The target is small ribosomal subunit protein bS6 from Candidatus Karelsulcia muelleri.

Target sequence: MKYETVLIITPVLSSEKIKLTTLEYINYLIINKANLMFEEHWGVKKLAYPIKKKKYGFYHIFYYSANPKLIYNLDFKLNRDEKIIRFLTVKIGNEAFSYYKSSKKDVF

Starting minibinder sequence: SHLLRNVAYAYRRAADFVEEFPNDSAETLRIFLQIAKNFKKALEDHEDTPDEQTDEYRRRKKEVLRKYERLMEKLERKIAAQ

Structure prediction before any mutation:
Amino acid sequence: MKYETVLIITPVLSSEKIKLTTLEYINYLIINKANLMFEEHWGVKKLAYPIKKKKYGFYHIFYYSANPKLIYNLDFKLNRDEKIIRFLTVKIGNEAFSYYKSSKKDVF
Amino acid sequence: SHLLRNVAYAYRRAADFVEEFPNDSAETLRIFLQIAKNFKKALEDHEDTPDEQTDEYRRRKKEVLRKYERLMEKLERKIAAQ
């Protein structure tokens, strides 16, 4: 099944630590047999309202296919990670994924 | 298979990170070394499917594994220099 996960990472981390955090999640996905297809980094964005007293967050998005059980475990891991101030995982259809693949080619 | 593609992409992300942040702490470098080890091991342990039994696939797999070996050696030297 195909998914989109949006991470909002706390901006109090250095750029180094933010990028290391995204690499740790790439490692988690791949080691757990997910197929990572695309990633996007939108950078630091002002939030519509403060989250955990932060007015900004670093946005990172993964597009991947995985077993639904992995999503359950990823959600548990994300909920416990203090570096992640918010996340959202949405199941995406094959048509939406095909559109992304055609417009986001050469990511993977 | 997607594994080789994903692990090769992960190498590129890892190499870019090391180049961008040349003065990482030993703590950060050890996390990164473990990540590299995990990717290399996952690729080594993968049982190749029939579609993955071509000369091109095998050549590419060896190339990626050598890249991870060199990256791990570089990381080990940087940690030792701390």

All structures and effects on binding described here are computed, not measured.

The first trial makes the change L3Q in helix 1 of the binder, where leucine only grazes target I30. The variant comes out far behind in the prediction, so the starting design remains the template, the best design so far on which each trial is built. Q3 hydrogen-bonds to the backbone of target I30. Nearby, binder N6 gains a hydrogen bond to the backbone of target A34 but loses its bond to target N35 and its packing against target L36. The new polar contact probably costs more, by disturbing a neighbor, than it contributes.

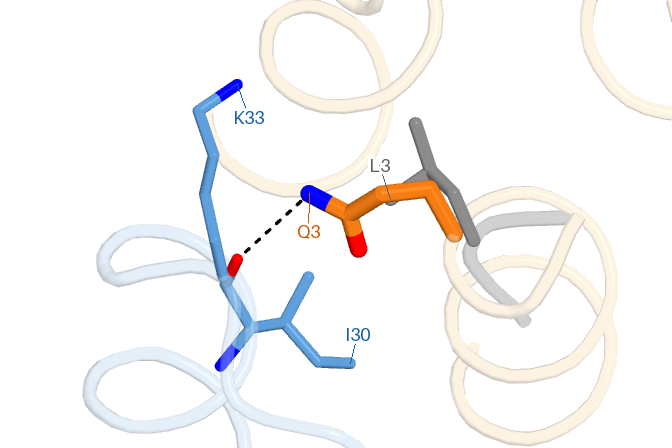
L3Q beside target I30 and K33, with the old side chain in gray, the new one in orange and target residues in blue. These views use one predicted model apiece and draw its polar contacts as dashes; the text counts only contacts that most of the models share.

A14L enlarges a helix 1 alanine that lies just within reach of target L23. It underperforms in silico and is set aside. The leucine does pack against target L23, and the contacts do not explain why this ordinary hydrophobic pairing is unfavorable here.

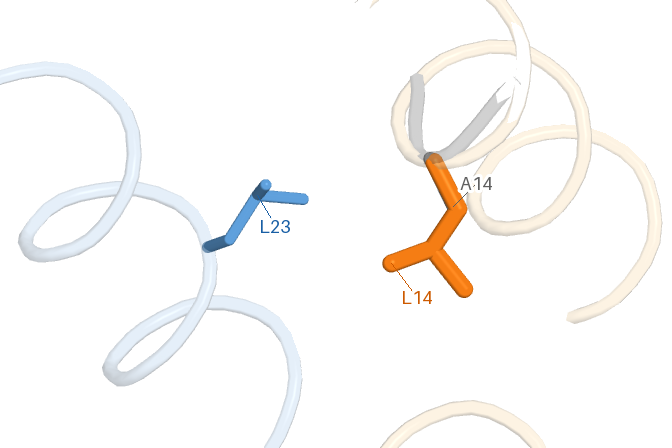
A14L beside target L23.

N6W replaces an asparagine that rests against target I30 and L36 and hydrogen-bonds to target N35 and the L36 backbone. The prediction puts this variant far behind the template. The tryptophan cannot be placed reliably, so its contacts are unknown. A bulky ring is probably a poor substitute for a small amide that can both donate and accept hydrogen bonds beside a target strand.

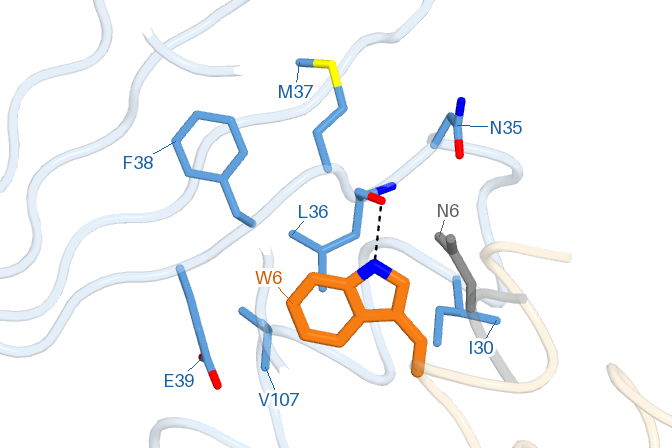
N6W with target I30, N35 through E39, and V107.

In helix 2, F39W changes a phenylalanine that lies against target I26, N27 and I30. This design underperforms in silico, and the template stands. W39 hydrogen-bonds to target N27 and still packs against N27 and I30, but no longer against I26. The larger ring may fit this face of the target helix less well, despite the added bond.

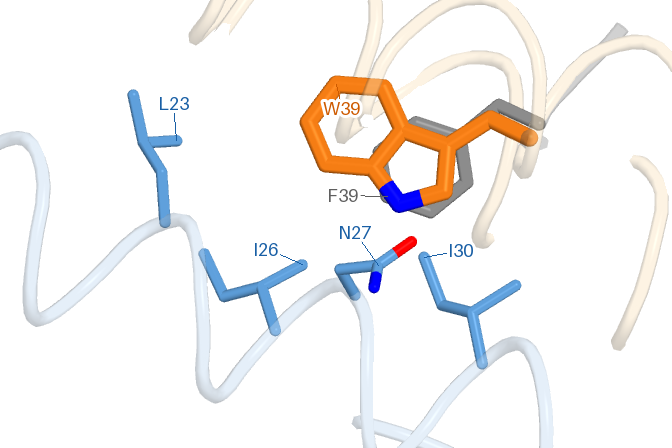
F39W with target L23, I26, N27 and I30.

F17R puts a positive charge in helix 1, where phenylalanine contacts target E16, K19 and L20. It comes out ahead in the prediction and becomes the template. R17 packs along target E16 and K19 and hydrogen-bonds to the E16 backbone. Binder N6 gains packing against target N35, binder F21 loses it against target K19, and binder D24 no longer sits near the like charge of target E16. Arginine plausibly suits this charged patch because its stem can pack while its tip donates a hydrogen bond; relief of the repulsion may also help.

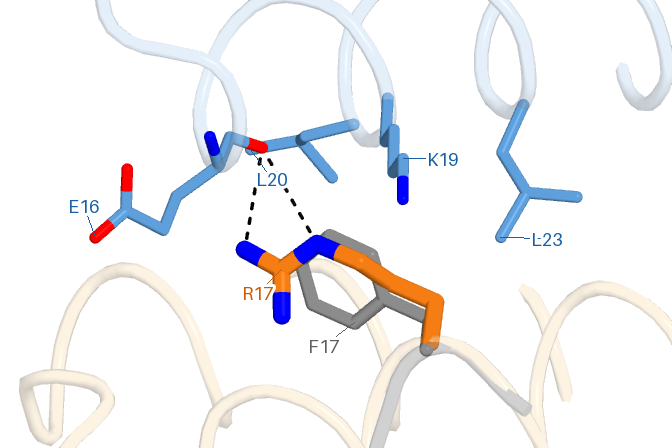
F17R with target E16, K19, L20 and L23.

R17N substitutes a short, neutral amide for that arginine, with its packing on target E16 and K19 and its backbone hydrogen bond. The variant underperforms in silico, so R17 stays. N17 only brushes target E16, K19 and L20, binder D24 is again near target E16, and binder N6 loses its packing against target N35. Polarity without reach appears insufficient.

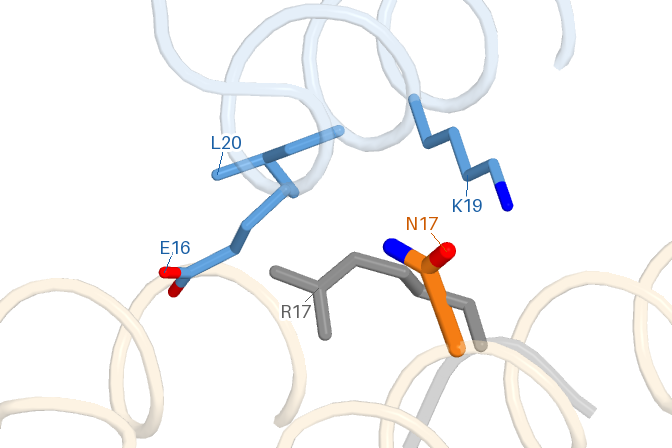
R17N with target E16, K19 and L20.

F39L exchanges the binder ring that contacts target I26, N27 and I30 for a smaller, branched side chain. It outperforms the template in silico and is carried forward alongside F17R. L39 settles against target I30 and I31. Since tryptophan fares worse than phenylalanine and leucine better, a compact aliphatic group seems to match these isoleucines better than a broad ring does.

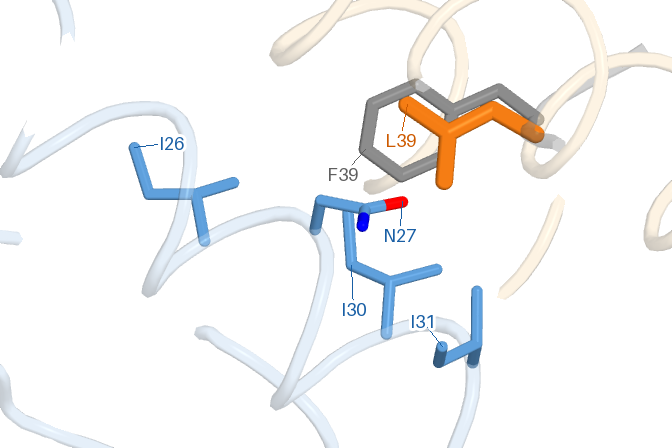
F39L with target I26, N27, I30 and I31.

D48E lengthens an acidic binder loop residue that has no lasting contact with the target. The prediction is essentially level with the template, and the change is not kept. E48 also makes no steady contact, so a substitution that preserves charge presumably has little to act on.

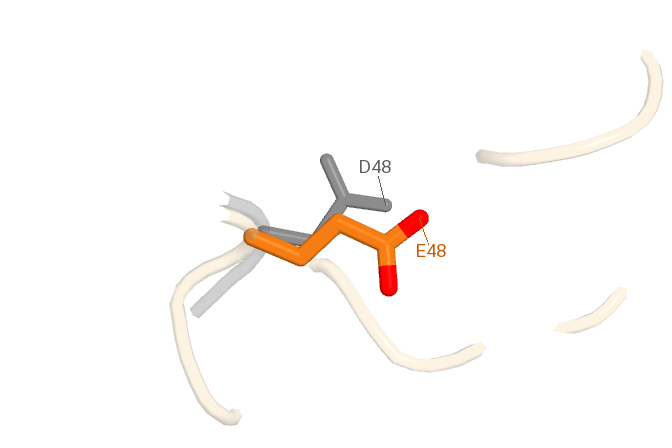
D48E, with no target residue near enough to draw.

F32L alters a helix 2 phenylalanine that rests on target L20 and L23. Variant and template perform alike in silico, and F32 is retained. L32 packs only against target L20, while binder R13 gains contact with target I26 and binder E20 and F21 with target K19. These gains may offset the smaller side chain.

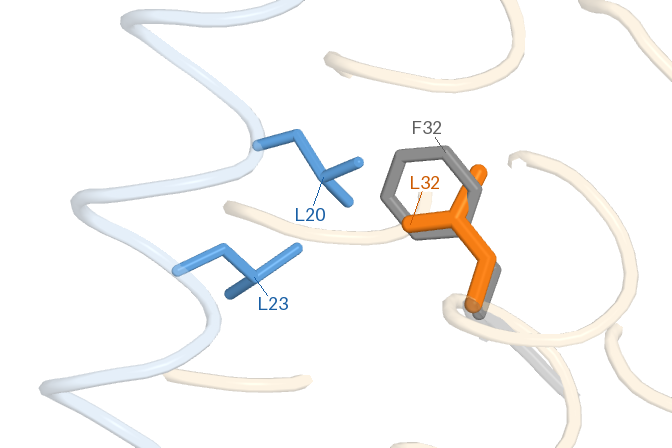
F32L with target L20 and L23.

A14L is now tried on the F17R/F39L template, where the alanine still only grazes target L23. This time it comes out even in the prediction, and it is not adopted. L14 packs against target L23, as does binder R17, and binder R13 reaches target I26. The contrast with the earlier A14L trial suggests that the cost of a change depends on the residues around it.

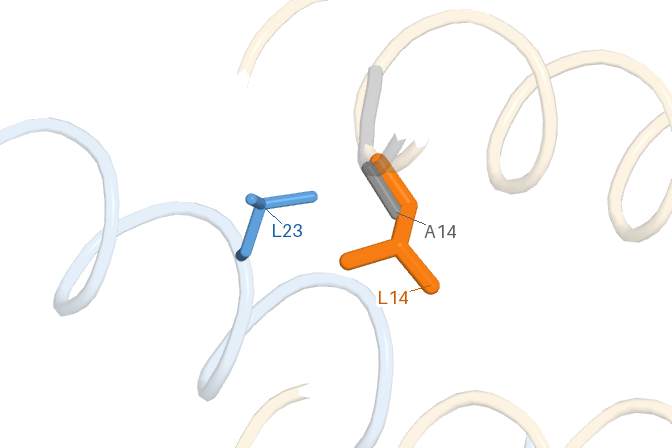
A14L on the F17R/F39L template, beside target L23.

F32Q places a polar amide where the binder's ring covers target L20 and L23. The computed outcome is about the same, leaving the template in place. Q32 keeps contact with target L23; binder R13 gains packing against target L23 and I26, and binder R17 against target L20. The arginine stems may cover hydrophobic surface that the ring vacates.

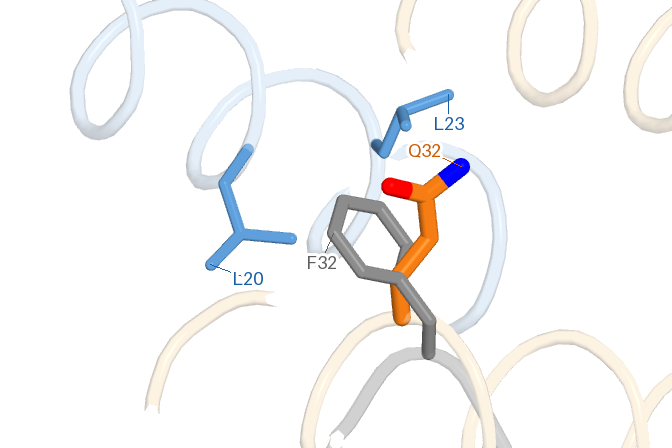
F32Q with target L20 and L23.

R13V removes a helix 1 arginine that hydrogen-bonds to target T22 and forms a salt bridge with target E39. The variant keeps pace with the template in silico but does not replace it. V13 makes neither polar interaction and instead packs against target L23. Polar groups must shed water to pair, so their net contribution may be small enough for a hydrophobic contact to match.

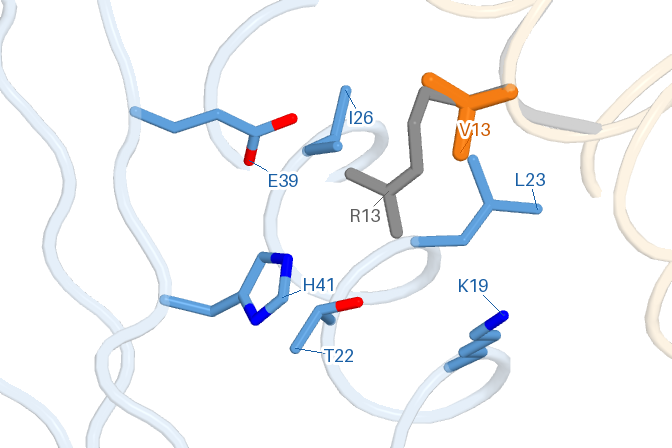
R13V with target K19, T22, L23, I26, E39 and H41.

F32A cuts the binder side chain lying on target L20 and L23 down to a methyl group. The prediction shows no clear difference, and the template is unchanged. A32 scarcely reaches target L20, but binder R17 packs there, binder R13 meets target I26, and binder H2 hydrogen-bonds to the backbone of target A34. Together with F32L and F32Q, this suggests that the ring is dispensable, perhaps because other residues compensate.

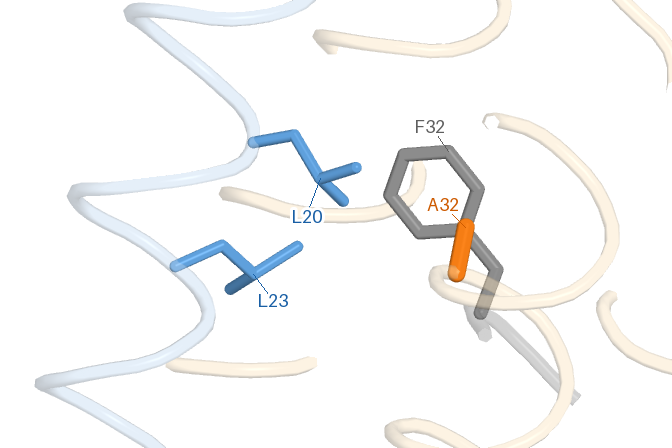
F32A with target L20 and L23.

R12K swaps one basic residue for another in helix 1, where arginine lightly touches target V107. It comes out level in the prediction and is not carried forward. K12 has no steady target contact, while binder R13 gains a hydrogen bond to the backbone of target K19 and packing against target I26. Position 12 appears peripheral.

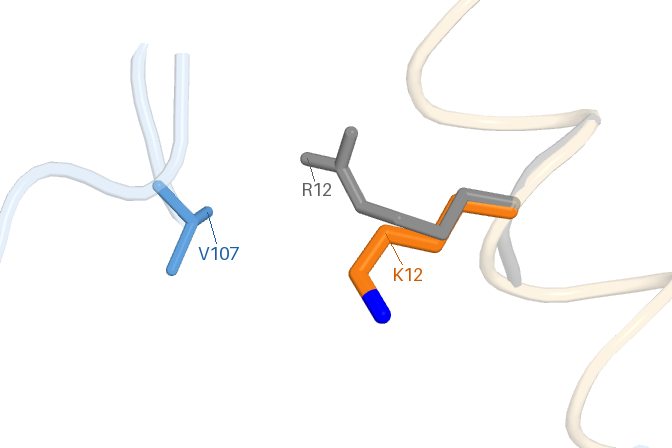
R12K beside target V107.

L3V shortens the binder leucine that skims target I30. In silico the variant matches the template, which keeps L3. V3 makes no lasting contact with the target. The large penalty for L3Q therefore probably reflects what glutamine introduces more than the absence of leucine, although the two trials use different templates.

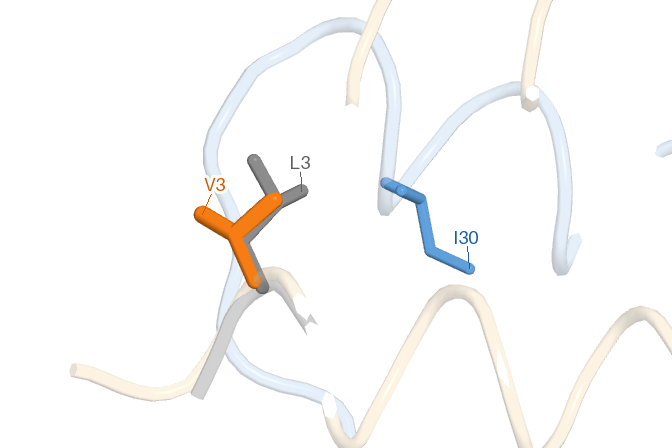
L3V beside target I30.

F21N replaces a binder loop phenylalanine that leans on target E16. The variant is neither ahead nor behind in the prediction, and F21 stays. N21 makes only slight contact with target E16, and binder R13 gains a hydrogen bond to the backbone of target K19. An aromatic ring against a glutamate seems to contribute little here.

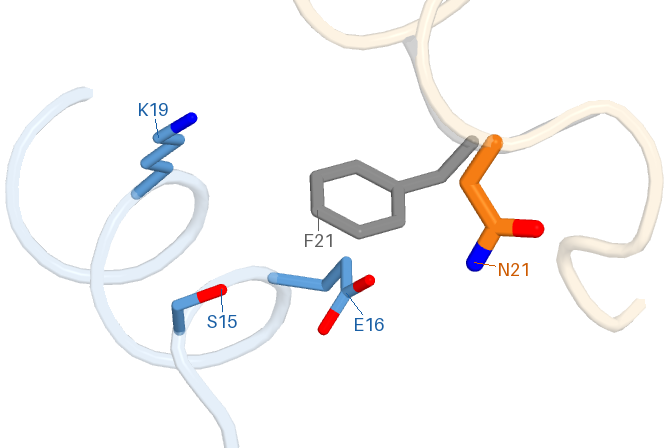
F21N with target S15, E16 and K19.

H46D introduces a negative charge at a binder loop histidine with no persistent target contact. It performs on a par with the template in silico and is left out. D46 likewise has no steady partner on the target. Binder R13 and R17 gain packing against target L23 as binder I35 loses it, an exchange with no evident net effect.

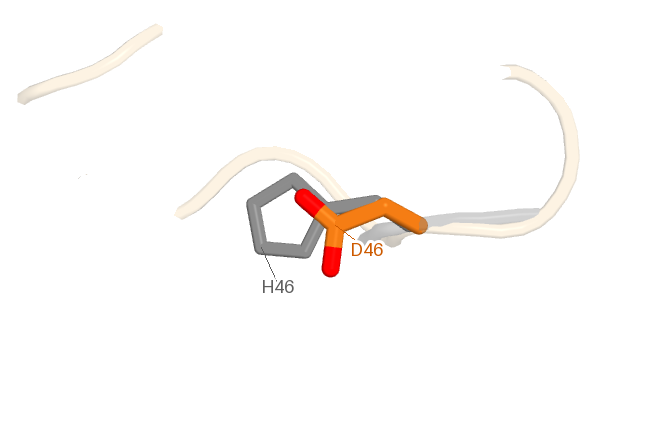
H46D, with no target residue near enough to draw.

R17K preserves the charge of the binder arginine that lies along target E16 and K19 and bonds to the E16 backbone. It comes out far behind in the prediction, and R17 is retained. K17 packs against target E16, K19 and L23, and binder R13 against target I26, but the backbone hydrogen bond is gone and binder D24 is again close to target E16. Phenylalanine, asparagine and lysine all lack that bond and share that repulsion, which points to arginine's guanidinium group, beyond its charge, as the useful feature. The contacts do not explain why lysine's penalty is so large.

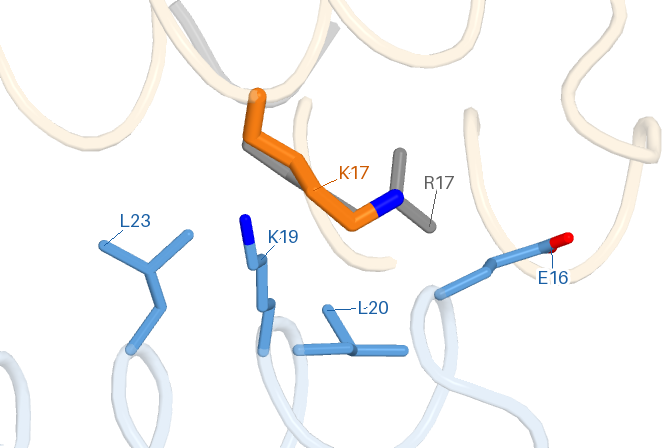
R17K with target E16, K19, L20 and L23.

The best design is F17R/F39L, which far outperforms the starting design in silico and has a confidently predicted interface.

Final sequence: SHLLRNVAYAYRRAADRVEEFPNDSAETLRIFLQIAKNLKKALEDHEDTPDEQTDEYRRRKKEVLRKYERLMEKLERKIAAQ

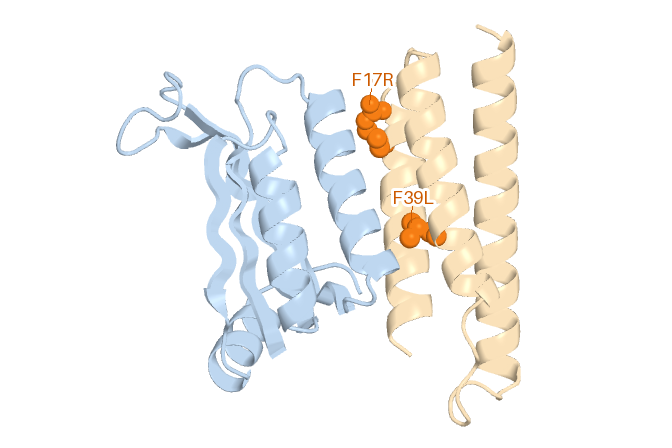
The final complex, with the target in pale blue, the binder in pale orange, and binder R17 and L39 as orange spheres.

For this target, the predictions favor two binder helices covering the target helix from E16 to I31 and the adjoining strand. The clearest preferences are at binder positions 6, 17 and 39: a small asparagine that hydrogen-bonds to the backbone of target L36, an arginine that reaches the backbone of target E16, and a compact leucine against target I30 and I31. The modelled interface also includes binder H2 and R5 at target N35, binder Y9 at target E39, binder E20 paired with target K19, and binder I31, I35 and N38 along the target helix, though no trial changes these.

Binder positions 13, 21 and 32 contact the target yet tolerate the substitutions tried, as do the peripheral positions 12, 46 and 48. Position 3 accepts leucine or valine, and position 14 gains nothing from leucine in place of alanine. The predictions argue against glutamine at position 3, tryptophan at 6, aromatic bulk at 39, and replacing the arginine at 17, even with lysine.